Biochemist: What surface does the binder cover on this Pseudomonas DUF2591 domain-containing protein?

The target sequence is MIELETAALEGEPLGWAVGIALGLHLEVAPPEYGNCWRTFARYRYIATERIARYNPHEDWALGGPVSEMLELSTGPAEWDRDGKCVLRRAQAKGTDVCFEHASQLVASMRAVVYARLGRTVLVPKELC

The starting minibinder is GPPSEEERRELKEKLEKIKKEAEEEGDEELRKIAEKAERILEETGRSDEGWIMFAIMMYDAKK

Computed backbone of the complex, before any changes:
Amino acid sequence: MIELETAALEGEPLGWAVGIALGLHLEVAPPEYGNCWRTFARYRYIATERIARYNPHEDWALGGPVSEMLELSTGPAEWDRDGKCVLRRAQAKGTDVCFEHASQLVASMRAVVYARLGRTVLVPKELC
Amino acid sequence: GPPSEEERRELKEKLEKIKKEAEEEGDEELRKIAEKAERILEETGRSDEGWIMFAIMMYDAKK
Repeated sequence: MIELETAALEGEPLGWAVGIALGLHLEVAPPEYGNCWRTFARYRYIATERIARYNPHEDWALGGPVSEMLELSTGPAEWDRDGKCVLRRAQAKGTDVCFEHASQLVASMRAVVYARLGRTVLVPKELC
Repeated sequence: GPPSEEERRELKEKLEKIKKEAEEEGDEELRKIAEKAERILEETGRSDEGWIMFAIMMYDAKK
């Protein structure tokens, strides 16, 4: 486990941290066929135990419901000289820190991790 | 692929169970998640929607 700043989380470490923040049953899988170490969630679907990729930082189907549950304040934060949005922001209700990233999901998931786990988080070394 | 009618029925029953258990335990967060998932299942007929996955994962995590 490595301690990382929540404000610097991205990629698989961020996805893992979100799952931990929610208390999910997480597993990390070793690389296969060119894939890096990746985070999976285990859950019981009706009568069958299943495992699924857990990447809320890049999959709106996973990150959207989490964002709504925590009532995040989100939106564009900065534009370049051509008017293109280059940064987006997210802040969880009742917290004192706003997170920024080019990706709305990344900013939002950092806000989720901060709200539940604080300024730092422990992440498996294999994901880094 | 879309779930069979039997699978949708079983999933609806599970989501109702999750909602009722959350109500009994005062878990308003899980109750709201389950209610939203039920509505989406009813409206779309799909089991792979994000809210449904969220409800199931959160319920299983709280065992």

Structural biologist: It covers the target's Y43, R44 and Y45 on a strand, the adjoining I46, a patch around L22 and L24, and a helix bearing P65, V66 and M69. The binder's third helix makes most of the contacts. All structures and binding changes here are computed by a prediction model, not measured. Each design is compared with the baseline, the best so far.

Biochemist: What do W51S and A61L, both in the binder's third helix, do?

Structural biologist: Predicted binding is much weaker. W51 lies against the target's P65 and E68, and A61 against L24, but the variant has no reliable pose. Losing the broad indole or crowding position 61 could be responsible.

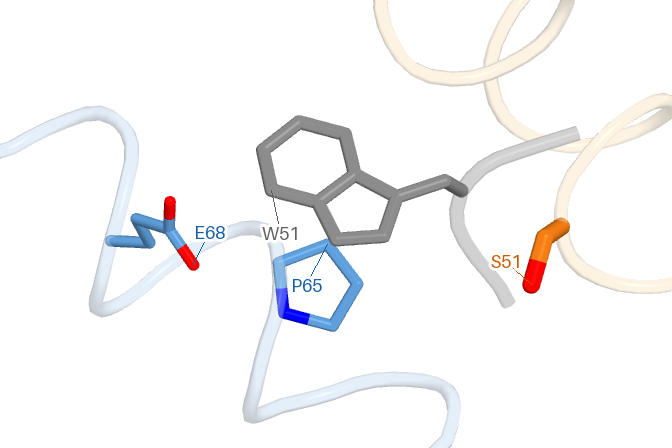
W51S, overlaid on the earlier pose near target P65 and E68, with the old side chain gray, the new orange and target residues blue. Only one of the repeated predictions is pictured each time, with dashes for its possible hydrogen bonds; some don't hold up in repeat predictions, and the text doesn't count them.

Biochemist: And E10Y in the first helix, with E29Q in the second?

Structural biologist: That underperforms in silico. Tyrosine keeps glutamate's contact with target I46, hydrogen-bonds to its backbone and reaches Y45. Neutral glutamine stays on target M69 but loses the salt bridge to R116, while binder K14 loses its hydrogen bond to R44. The added contacts apparently don't compensate.

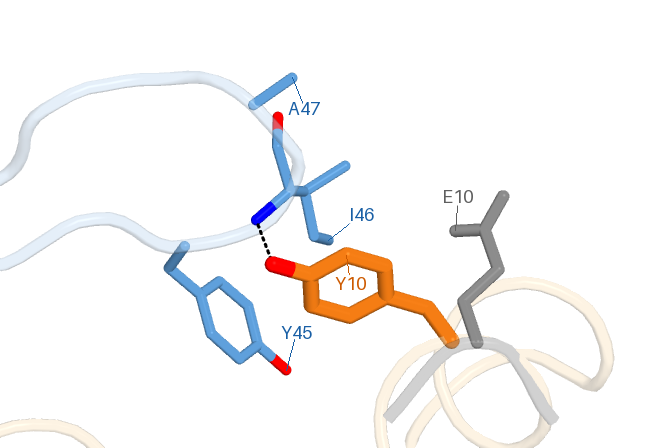
E10Y beside target Y45 and I46.

Biochemist: How about E10R with A61N?

Structural biologist: The predicted effect is negative. Arginine still touches target I46, while asparagine trades alanine's L24 contact for G23. Giving up that nonpolar contact may matter, but the charge reversal could too.

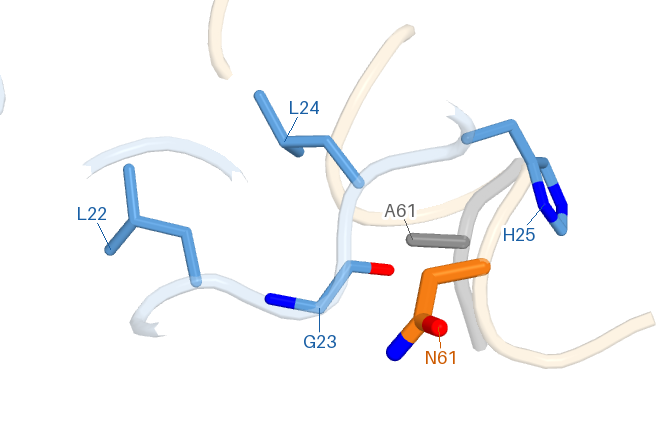
A61N near target G23 and L24.

Biochemist: E29H with A61R?

Structural biologist: By the score, it is about level. Histidine keeps target M69 without the R116 salt bridge, so that bridge looks dispensable. Arginine leaves L24 and only grazes L22, G23 and H25.

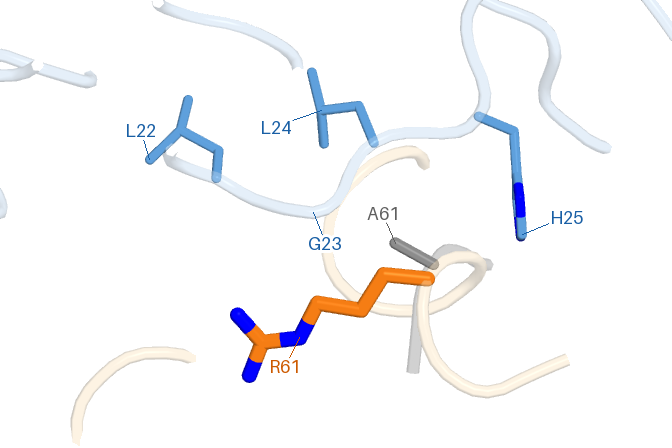
A61R near target L22, G23 and H25.

Biochemist: What about I56F and A61P in the third helix?

Structural biologist: Predicted binding hardly changes. Phenylalanine adds target I46 to isoleucine's Y43 and Y45 contacts, and proline touches R44 instead of L24. Binder M53 loses Y43 and K14 its hydrogen bond, so gains and losses may cancel.

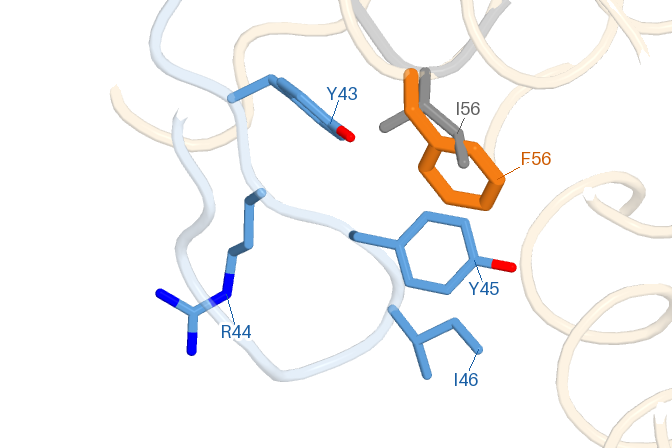
I56F among target Y43, Y45 and I46.

Biochemist: And S47A, in the loop before that helix, with A61G?

Structural biologist: It outperforms in silico and becomes the baseline. Alanine replaces serine's hydrogen bond to target Y45 with nonpolar contact. Glycine gives up L24, but binder M58 now reaches it, and D60 hydrogen-bonds to the R44 backbone. The helix may settle better, though neither swap is isolated.

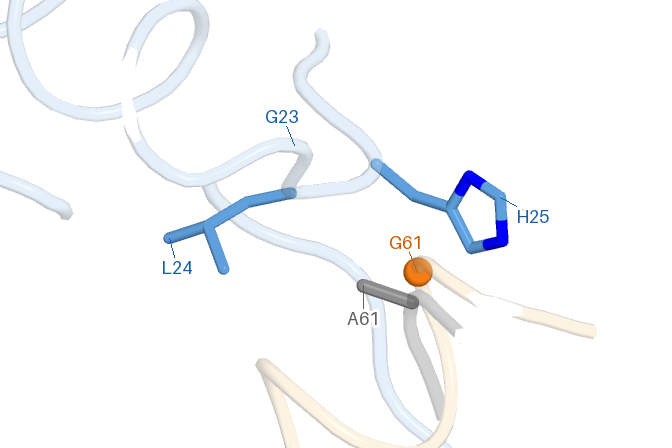
A61G near target G23, L24 and H25.

Biochemist: What does I33R, in the second helix, do with G61N?

Structural biologist: It is far inferior by the score, with no dependable pose. I33 rests on target M69, a greasy partner that probably suits arginine poorly. Asparagine also adds bulk where glycine skims G23 and H25, so the cause is uncertain.

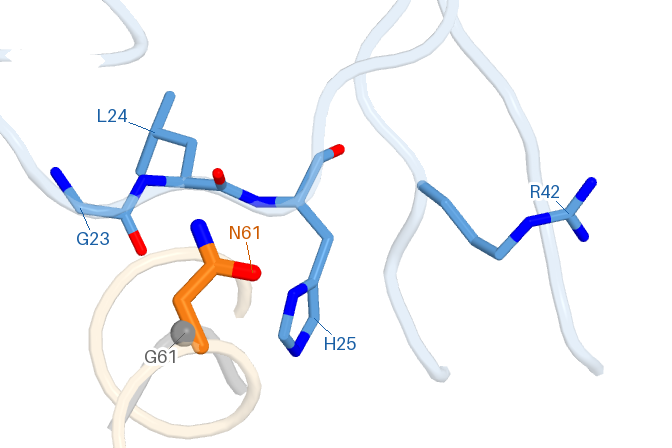
G61N, overlaid on the earlier pose near target G23, L24 and H25.

Biochemist: K36L in the second helix, with M57F in the third?

Structural biologist: Predicted binding is weaker. Leucine loses lysine's faint contact with target E68. Phenylalanine meets the same target residues as methionine: L24, A41, Y43 and Y54. A rigid ring may fit less comfortably, or the positive charge may be missed.

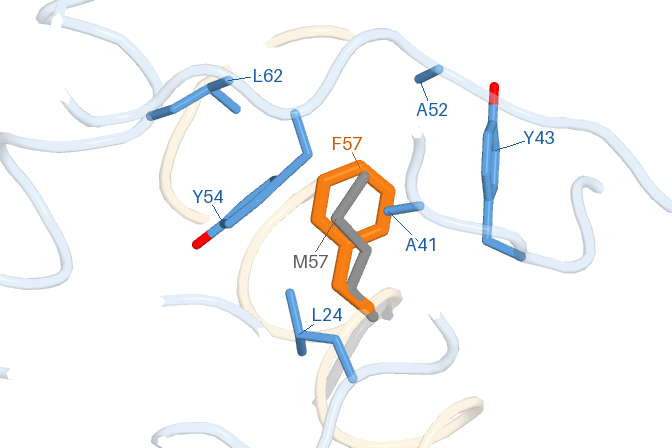
M57F among target L24, A41, Y43 and Y54.

Biochemist: How do E29N and the third-helix swap F54I fare?

Structural biologist: The predicted effect is strongly negative. Asparagine keeps target M69 but drops R116. Isoleucine abandons phenylalanine's P65, V66 and M69 contacts for L22 and L24, which binder M58 loses. Since the salt bridge seems dispensable, I suspect this repacking.

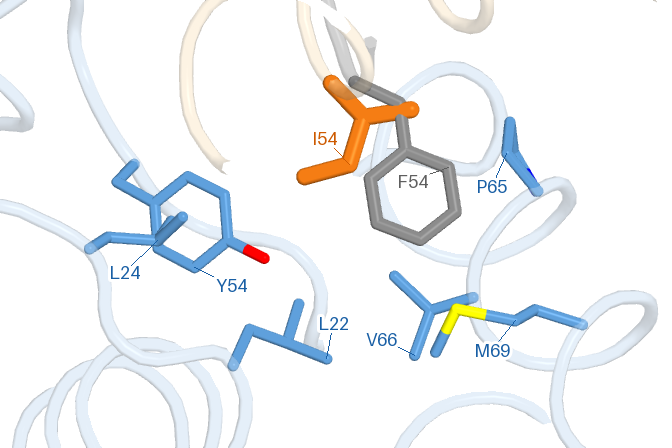
F54I amid target L22, L24, P65, V66 and M69.

Biochemist: And F54L with P3A, near the binder's N-terminus?

Structural biologist: That performs about equally in silico. Leucine holds target P65 and V66, and binder M58 shifts from L22 and L24 to cover M69. Alanine loses only proline's glancing contact with Y45. An aromatic ring seems optional at 54.

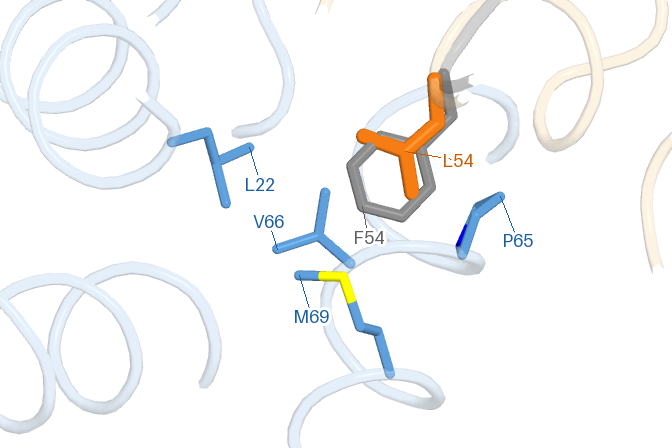
F54L near target P65, V66 and M69.

Biochemist: A47K with M57L?

Structural biologist: The predicted effect is neutral. Lysine merely brushes target Y45, where alanine sits snugly. Leucine loses A41 but keeps target L24, Y43 and Y54, apparently enough nonpolar contact for this pocket.

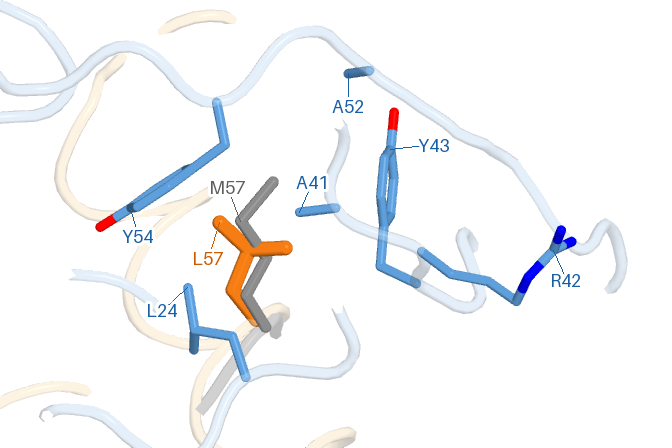
M57L among target L24, A41, Y43 and Y54.

Biochemist: What about A47V with G61A?

Structural biologist: It roughly ties by the score. Valine loosens the contact with target Y45, which binder I56 regains. Alanine reclaims L24 from binder M58, and D60 loses its hydrogen bond to R44. These look like comparable ways to cover the same surface.

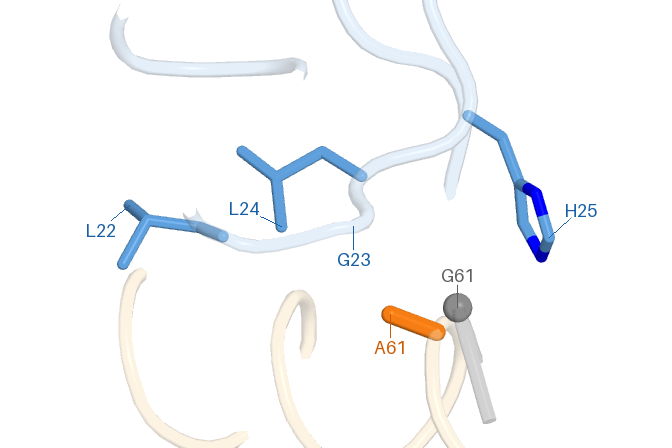
G61A near target L24.

Biochemist: And K36L with F54T?

Structural biologist: It underperforms in silico. Leucine again loses target E68. Small, polar threonine leaves M69 and hardly reaches L62, P65 and V66, probably underfilling the patch. Still, K36L appears in another weaker design and may contribute.

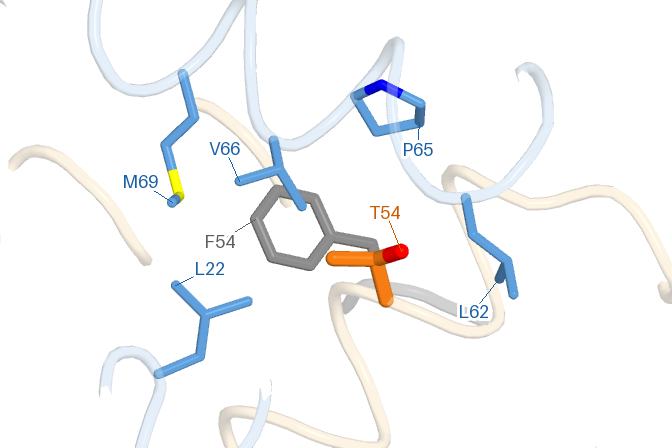
F54T near target L62, P65 and V66.

Biochemist: L11T in the first helix, with D60E in the third?

Structural biologist: Predicted binding is weaker. Threonine keeps leucine's contact with target Y45 and adds a hydrogen bond. The longer glutamate retains H25 and Y43 but loses aspartate's hydrogen bond to the R44 backbone, as does binder K14. Losing both may be the cost.

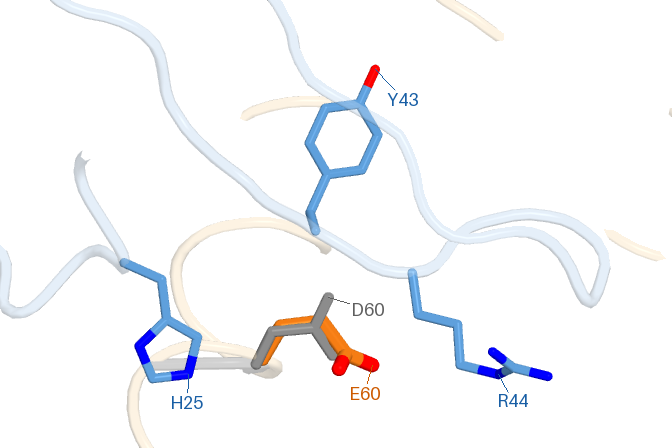
D60E beside target H25, Y43 and R44.

Biochemist: How about K36F with M58Q in the third helix?

Structural biologist: It underperforms badly in silico. Phenylalanine loses lysine's light touch on target E68 and finds no lasting partner. Glutamine keeps only L22 of methionine's L22 and L24. A polar amide plausibly suits those leucines poorly, though the swaps can't be separated.

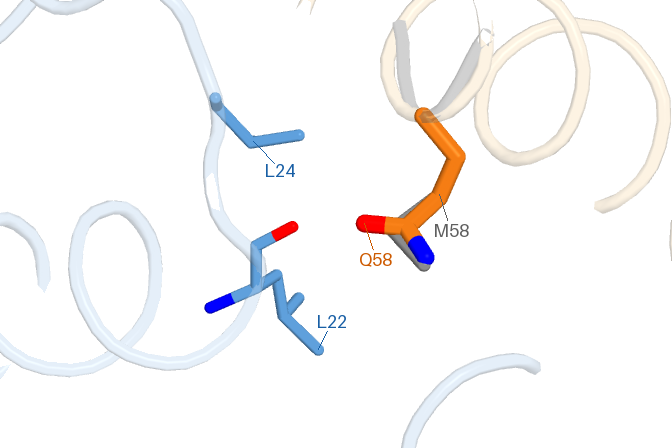
M58Q beside target L22 and L24.

Biochemist: And E10L with the loop swap E49D?

Structural biologist: The predicted effect is positive, making this the baseline. Leucine replaces glutamate against target I46, a likely better match for that hydrocarbon side chain. Binder I56 regains Y45 as binder A47 loses it. Neither acid at 49 touches the target consistently, though an indirect effect is possible.

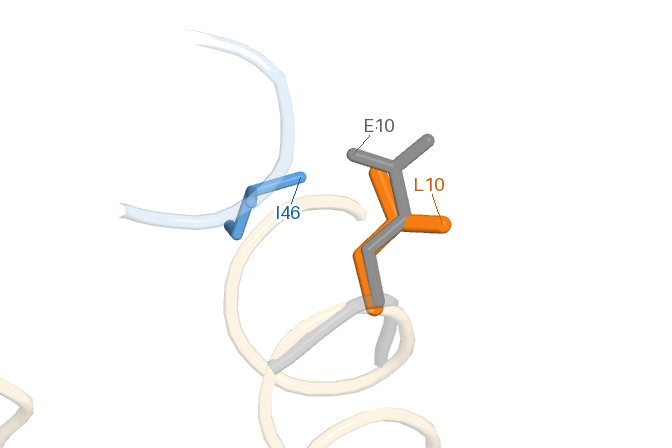
E10L beside target I46.

Biochemist: What do E28D, in the second helix, and F54L do?

Structural biologist: Predicted binding is essentially unchanged, so the baseline stays. Neither acid at 28 has a stable target contact. Leucine again holds target P65 and V66, while losing phenylalanine's L22 and M69.

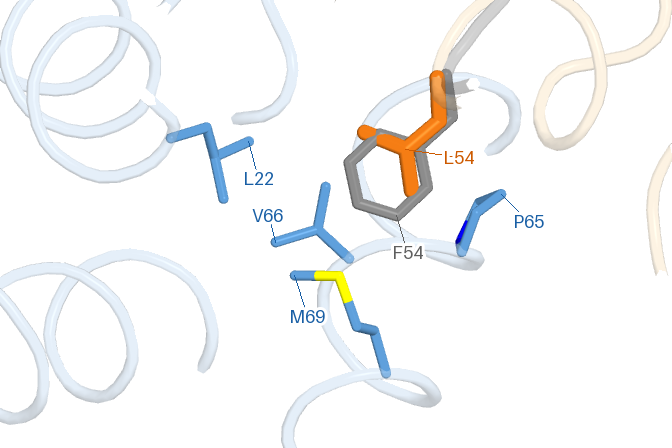
F54L amid target L22, P65, V66 and M69.

Biochemist: Which design is best overall?

Structural biologist: The one carrying E10L, S47A, E49D and A61G. It is superior to the start by the score, with a confidently predicted interface.

Its sequence is GPPSEEERRLLKEKLEKIKKEAEEEGDEELRKIAEKAERILEETGRADDGWIMFAIMMYDGKK

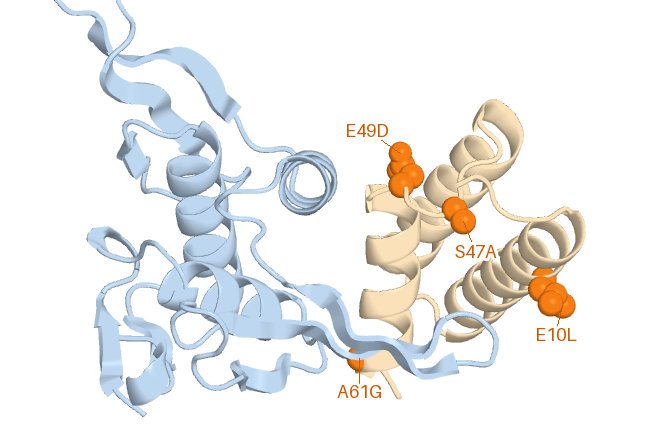
The final complex, with the target pale blue, the binder pale orange and changed side chains as orange spheres.

Biochemist: So what does this target want from a binder?

Structural biologist: The predictions favor a nonpolar third-helix face: W51 on target P65, phenylalanine or leucine at 54 on P65 and V66, methionine or leucine at 57 against L24 and Y43, and M58 by L22. Around it, they favor binder L10 on target I46, L11 on Y45, I33 on M69, and K14 and D60 bonding to the R44 backbone. The best design has small residues at 47 and 61, though some larger ones are tolerated.

Because the swaps come in pairs, the warnings are inferences. The predictions disfavor polar replacements at 33, 51, 54 and 58, isoleucine at 54, asparagine at 61, and trading binder K36 for a hydrophobic residue.